The starting design is an antibody Fv directed at a beta-lactamase-inhibitor-like PepSY-like domain-containing protein from Thiothrix.

Target: MKQVLLATILLGALPTALAFDTACDPLIKASEAKLAQESWHSVTETKDEKIQAIKLKGEYFVEFDGKWQKAPMDMDQAEKAAIELIKSDTIKITDCKEENPETVDGVEMMVFSYSSEMLGSGIPKTTSKLYIGKEDGLPYKTLLDQEGSMNTIKYKDISPPKI

Starting design: VH: QVQLVQSGAEVKKPGASVKVSCKASGYTSKRNLIHWVRQAPGQGLEWIGYINPYYGITYYNQKFKNRVTMTRDTSTSTAYMELSRLRSEDTAVYYCARTRNLGIFFFPAFDIWGQGTTLTVSS VL: DIQMTQSPSSLSASVGDRVTITCKASQSLSKYGPLLVNWYQQKPGKAPKLLIYANDLLLSGVPSRFSGSGSGTDFTLTISPVQAEDFATYYCQQGSGDTWTFGAGTKLELK

Predicted structure:
Amino acid sequence: MKQVLLATILLGALPTALAFDTACDPLIKASEAKLAQESWHSVTETKDEKIQAIKLKGEYFVEFDGKWQKAPMDMDQAEKAAIELIKSDTIKITDCKEENPETVDGVEMMVFSYSSEMLGSGIPKTTSKLYIGKEDGLPYKTLLDQEGSMNTIKYKDISPPKI
Amino acid sequence: QVQLVQSGAEVKKPGASVKVSCKASGYTSKRNLIHWVRQAPGQGLEWIGYINPYYGITYYNQKFKNRVTMTRDTSTSTAYMELSRLRSEDTAVYYCARTRNLGIFFFPAFDIWGQGTTLTVSS
Amino acid sequence: DIQMTQSPSSLSASVGDRVTITCKASQSLSKYGPLLVNWYQQKPGKAPKLLIYANDLLLSGVPSRFSGSGSGTDFTLTISPVQAEDFATYYCQQGSGDTWTFGAGTKLELK
């Protein structure tokens, strides 16, 4: 029942009647693959901050300013809600394009670029690049914008944070 | 933890302008918004608008659009709200508040508020 | 702009009571629009304090006697049982679209 408005992508467009672009299906499939994982460690870095999140044993944790705390929401439910907002074009995803594949840390990646926006975020339309493991379909890396902001996710050997 | 610290109380005459500051102590994400909300004596909360202090993008409540300007200084992590052509009904406590952002996750709620700045507009 | 009509404007209660405060949106929110509905508590002379975000999620440290619910146009804050520290004014808020709107507030007073 509980849902939280979260997105792995930036927000910023008014809802429209436009159909979801099927060229963007890899974004949704990658998110769905991650939702099936029992554990993960996500790190978001910009030039100015680092934010971490962990899912482990049915619990969610976030790290902000060097301090870990329980997440104030169920992050999987929030991600599911974000997928539904993408499918309804409330989070507008456009310009989806498969790029040349890359190898990252010995893993072969399918690479997709896309643009995102959602009304009310106060964030301009942003272009991102998503790296999906070729063998497992999991998201490992996202270049969140053109200014060096990046998200990385690992799925193995996740340790509980010290709270 | 992040705190929002506002400038001190102001007393102004009708027709003047006021500029209120809101300094973030601690770091803010480029996904965070600073909102301005006011409360006249004995009244409820009234949303004025927001600024994204990283991008400088603003949006104003239509009621205030022709009298409010929101700016920021990124080097000091300070947001500003200027209200011009003041009237007695602009007498209120003015708050800044921040939406909480947890990395790639966003929940649009005002989880951190400044202490408020009292503005008195009297002839 | 979506307006939030909050009721009642005030109510009296004793410690131990169950109280319910409602907000009605001027138009139906989208399926996930309730995730943008929040509830705040304000005591005299102090800034508002977030209690509930995303319709029904309690902020860390908020007692479980507070609960939120709702969908479509109708949203509810429930306090059960009311405690002495809960006498305050409560505001709902929504942030759908480009604007953010508060209800007019509900003052909860000791009977």

All structures and binding outcomes here are computed, not measured. HC and LC mark the binder's heavy and light chains, each numbered sequentially; unmarked contact partners belong to the target.

The design initially rests on its heavy chain. HC Tyr27 hydrogen-bonds to target Asp48, and HC Lys30 forms a salt bridge with Glu147. HC Arg31, Leu33, Tyr50, Asn52, Tyr55 and Ile57 gather around the target's Gly122–Pro124 loop, while HC Ile104 lies against Thr44, Leu144 and Asn151. Each round is compared with the reference, the best design so far.

## Round 1: LC position 98

The LC Asp98→Leu variant is predicted to bind the target better. In CDR-L3, the aspartate has no stable partner, whereas leucine meets target Gly120 in a shifted pose. A nonpolar side chain probably lies more easily than a carboxylate against this glycine-rich loop. The variant becomes the reference.

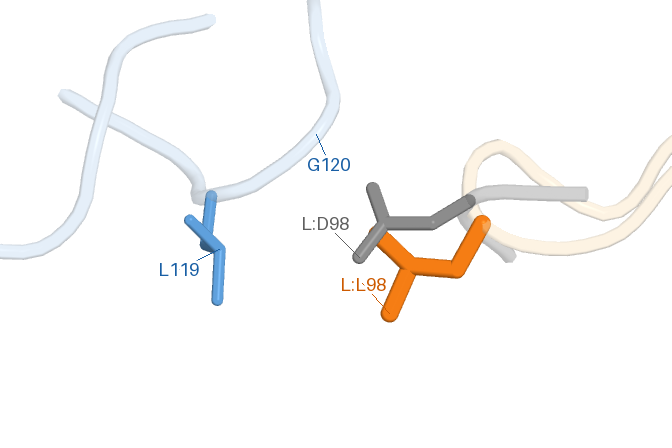
LC Asp98→Leu near target Leu119 and Gly120 (blue), with the old side chain gray, the new one orange, and the old binder overlaid on the new pose. Here and below, any dashes link polar atoms that lie close in one sampled model; the text goes by what most predictions agree on, which may be fewer bonds.

## Round 2: HC position 106 and LC position 33

Together, HC Phe106→Ile and LC Gly33→Ile are expected to leave the complex about as strong as before. In CDR-H3, HC residue 106 gives up target Leu5 and only grazes Met1. In CDR-L1, where glycine scarcely reached target Ala81, isoleucine contacts Leu6, Ala81 and Leu85, and LC Tyr32 also meets Ala81 as the pose moves. Gains and losses may cancel, and neither substitution is kept.

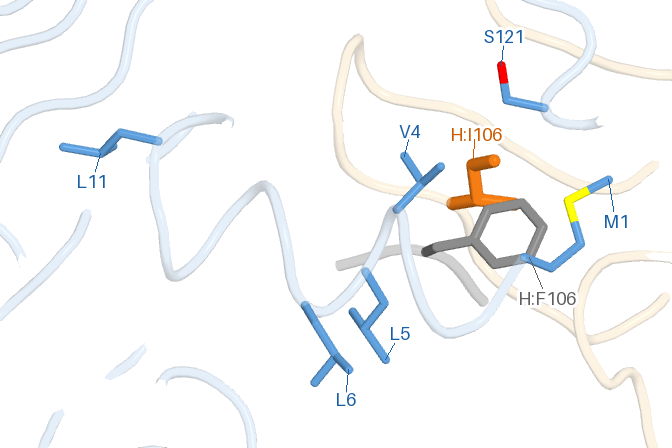
HC Phe106→Ile with target Met1, Val4, Leu5 and Leu6.

## Round 3: HC position 108 and LC position 33

With HC Pro108→Thr and LC Gly33→Leu, predicted affinity improves greatly over the reference. The leucine sits against target Ile9 and helical Ala81, while HC residue 108 makes no lasting contact in either form. The pose changes, bringing HC Phe106 onto Phe64 and LC Pro34 onto Met73. Added nonpolar surface and a less constrained CDR-H3 could both contribute, but their effects cannot be separated. Both are carried forward.

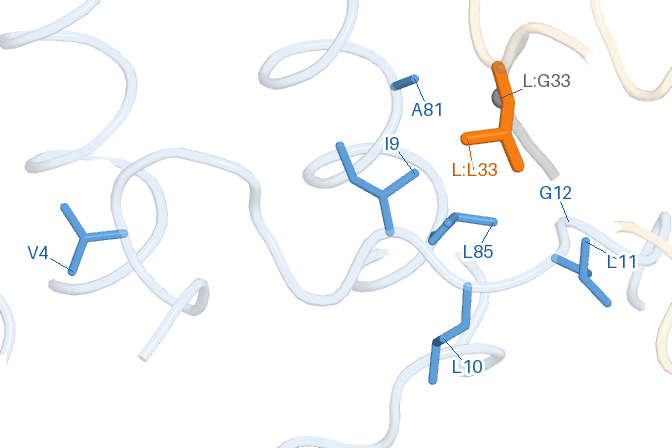
LC Gly33→Leu with target Ile9, Leu10, Ala81 and Leu85.

## Round 4: HC position 104

Carrying HC Ile104→Trp, the binder is modelled to bind much as before. This CDR-H3 position keeps target Met73 and exchanges Ile9 for Val4 and Ala78. The larger ring appears merely to trade one hydrophobic patch for another, so isoleucine stays.

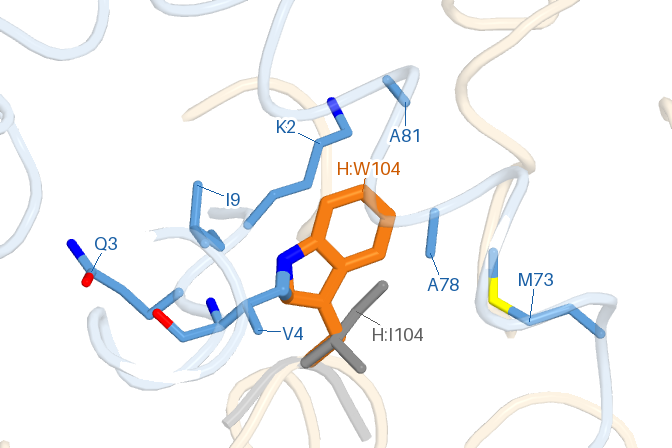
HC Ile104→Trp with target Val4, Ile9, Met73 and Ala78.

## Round 5: HC position 99

The HC Thr99→Glu variant is predicted to bind better. Neither side chain holds the target steadily, so the effect of this CDR-H3 position is probably indirect. In the adjusted pose, HC Asn101 gains a hydrogen bond to the Ser121 backbone, and HC Phe105 picks up Ala78 while leaving Val62, Pro72 and Met75. This variant is the new reference.

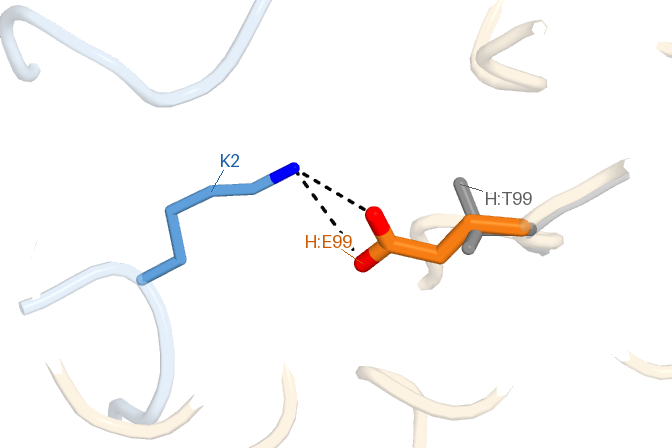
HC Thr99→Glu with target Lys2.

## Round 6: HC position 100

HC Arg100→His is expected to weaken the complex sharply. The CDR-H3 arginine forms salt bridges with target Glu49 and Asp65, but histidine only brushes Glu49, presumably being too short and too weakly charged to span the pair. The binder also moves, breaking the HC Asn101 bond to Ser121 and drawing HC Leu102 from Glu49 and Ile51 to Phe64. Arginine is retained.

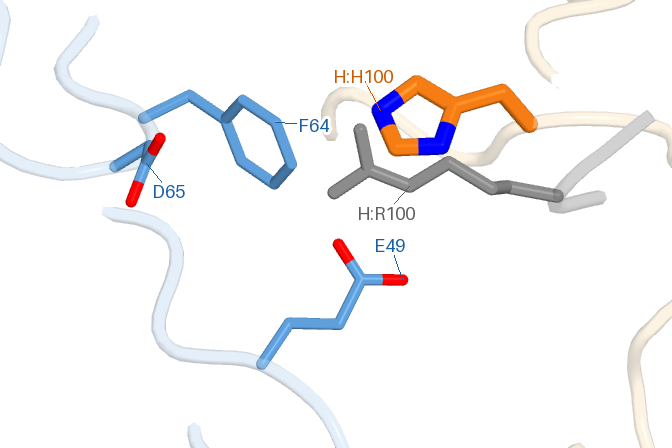
HC Arg100→His with target Glu49, Phe64 and Asp65.

## Round 7: LC position 95

With LC Gly95→Lys, computed affinity falls far below the reference. The CDR-L3 glycine lightly touches target Gln3, and lysine does no more with Met1. A long, charged side chain may not fit here without displacing the binder. The altered pose gains a salt bridge from HC Arg31 to Asp145, but HC Asn101 loses Ser121 and HC Leu102 again moves to Phe64. The substitution is dropped.

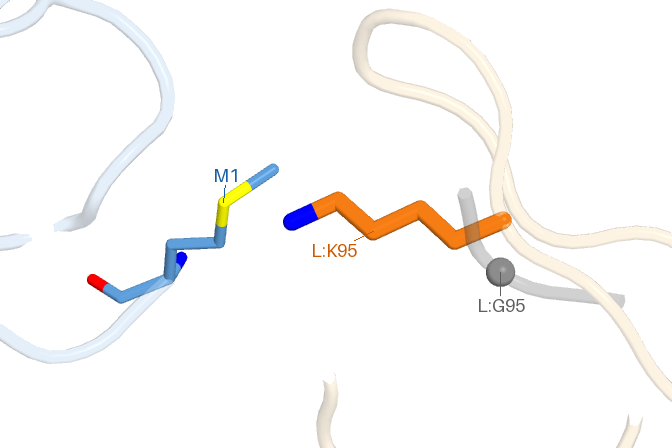
LC Gly95→Lys with target Met1.

## Round 8: HC position 105

Bearing HC Phe105→Ile, the binder is predicted to engage the target less readily. The CDR-H3 ring lies against target Met73 and Ala78, whereas isoleucine contacts Leu6 instead. The shifted pose adds a hydrogen bond from HC Tyr27 to Asp48, which apparently does not repay the lost aromatic packing. The reference stands.

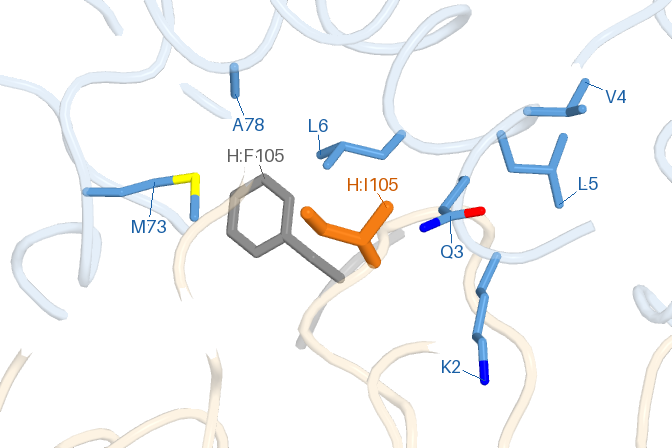
HC Phe105→Ile with target Leu6, Met73 and Ala78.

## Round 9: HC position 33

The HC Leu33→Asp variant is modelled to bind far worse. The CDR-H1 leucine skims target Ser121 and Gly122, while aspartate contacts Lys2. As the pose changes, HC Tyr50 loses its hydrogen bonds to the Gly120 and Gly122 backbone, and HC Arg31 leaves Ile123. A charge beside this loop seems to disturb the neighbouring contacts. Leucine stays.

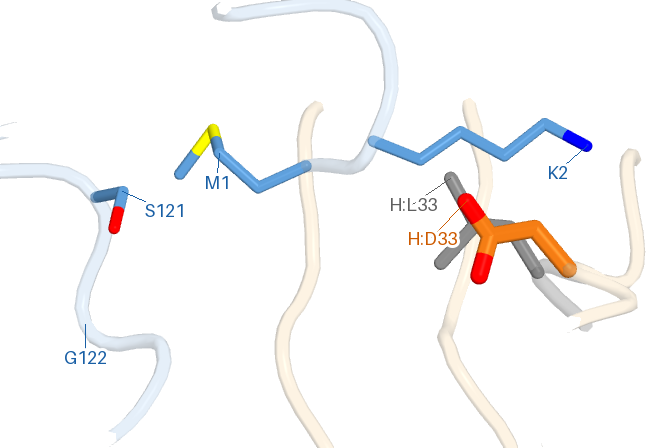
HC Leu33→Asp with target Lys2, Ser121 and Gly122.

## Round 10: LC position 57

LC Leu57→Ile is expected to weaken the complex greatly. Both isomers contact target Gln69 and Pro72 from CDR-L2, so the local contacts do not explain the result. Branching nearer the backbone may prompt the accompanying shift, which separates HC Asn101 from Ser121 and HC Leu102 from Glu49 and Ile51. The reference is unchanged.

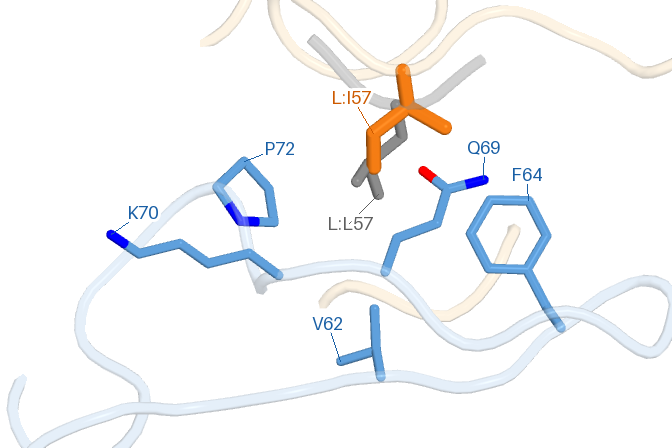
LC Leu57→Ile with target Phe64, Gln69 and Pro72.

## Round 11: LC position 96

With LC Ser96→Leu, predicted affinity drops steeply against the reference. The CDR-L3 serine makes glancing contact with target Met1 and Lys2, and leucine finds no steady partner. The binder resettles, losing HC Ile57 contact with Ile123 and the HC Asn101 bond to Ser121, which suggests the bulk is poorly accommodated. Serine is kept.

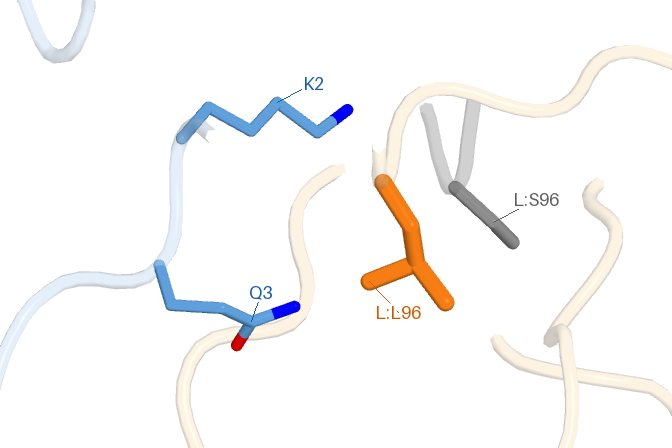
LC Ser96→Leu with target Lys2 and Gln3.

## Round 12: LC position 36

Carrying LC Leu36→Phe, the binder is computed to bind less readily. The CDR-L1 leucine has no persistent contact, while the ring reaches target Pro72 and Met73. However, the pose moves, HC Phe105 trades Ala78 for Pro72, and HC Asn101 releases Ser121. The new packing seems to cost more than it adds, and the substitution is not adopted.

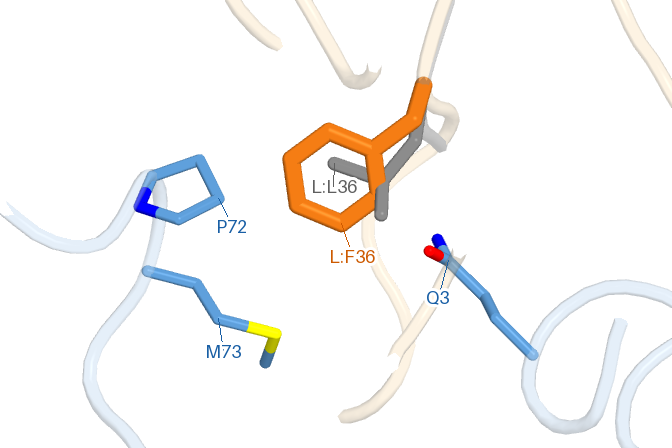
LC Leu36→Phe with target Gln3, Pro72 and Met73.

## Round 13: HC position 101

The HC Asn101→His variant is predicted to bind far worse. Histidine rests against target Lys2 instead of hydrogen-bonding to the Ser121 backbone, and its CDR-H3 neighbour HC Leu102 loses Ile51. The ring probably cannot reproduce the geometry of the compact amide. Asparagine remains.

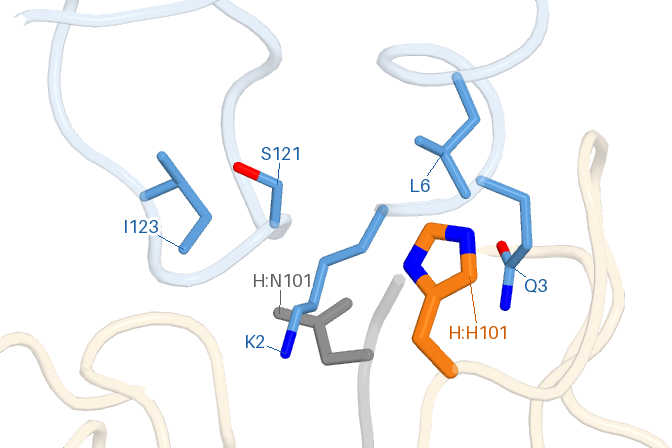
HC Asn101→His with target Lys2, Ser121 and Ile123.

## Round 14: HC position 107

HC Phe107→Trp is expected to weaken the complex severely. The CDR-H3 phenylalanine lies against target Phe64, whereas tryptophan contacts Met73, perhaps because it is too large for the original site. The displaced binder also loses HC Ile57 contact with Ile123 and the HC Asn101 bond to Ser121. The substitution is not kept.

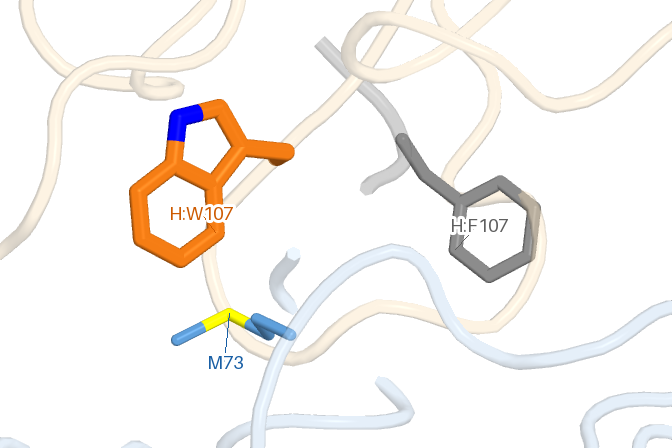
HC Phe107→Trp with target Met73, the old binder overlaid on the new pose.

## The resulting design

The best design is the round 5 variant, which combines LC Asp98→Leu, LC Gly33→Leu, HC Pro108→Thr and HC Thr99→Glu. It is predicted to bind far better than the start, and its interface is modelled with confidence.

Final design: VH: QVQLVQSGAEVKKPGASVKVSCKASGYTSKRNLIHWVRQAPGQGLEWIGYINPYYGITYYNQKFKNRVTMTRDTSTSTAYMELSRLRSEDTAVYYCARERNLGIFFFTAFDIWGQGTTLTVSS VL: DIQMTQSPSSLSASVGDRVTITCKASQSLSKYLPLLVNWYQQKPGKAPKLLIYANDLLLSGVPSRFSGSGSGTDFTLTISPVQAEDFATYYCQQGSGLTWTFGAGTKLELK

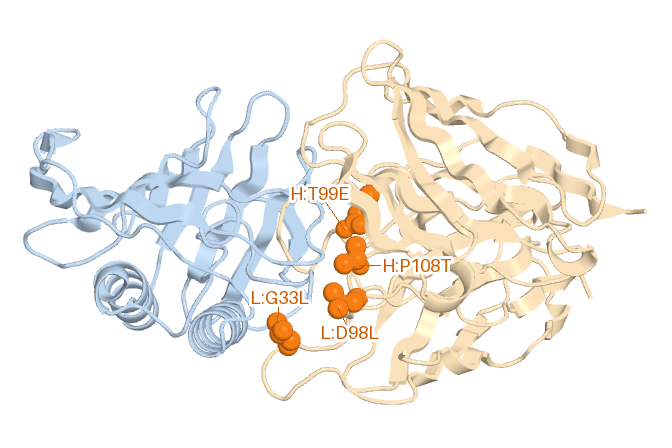
The whole final complex, with the target pale blue, the binder pale orange, and side chains that differ from the start as orange spheres.

## What this target wants

The predictions favor a hydrophobic CDR-H3 flanked by precise polar contacts. HC Phe105 covers target Met73 and Ala78, HC Phe106 and Phe107 meet Phe64, and HC Leu102 lies against Glu49 and Ile51. Phenylalanine is preferred over isoleucine at HC 105 and over tryptophan at HC 107, while HC 104 accepts either isoleucine or tryptophan. The light chain extends this surface, with LC Tyr32 and Leu33 on target Ala81 and LC Leu57 on Gln69 and Pro72.

The target's acidic residues call for long, positive side chains: HC Arg100 for Glu49 and Asp65, and HC Lys30 for Glu147. The Gly120–Gly122 backbone takes hydrogen bonds from HC Tyr50, Asn52 and Asn101.

The predictions disfavor histidine at HC 100 or 101, aspartate at HC 33, isoleucine at LC 57, and added bulk at LC 36, 95 or 96. Even positions with little direct contact can move the whole binder, and a new contact is a poor trade when it costs the hydrogen bonds to the target's glycine-rich loop.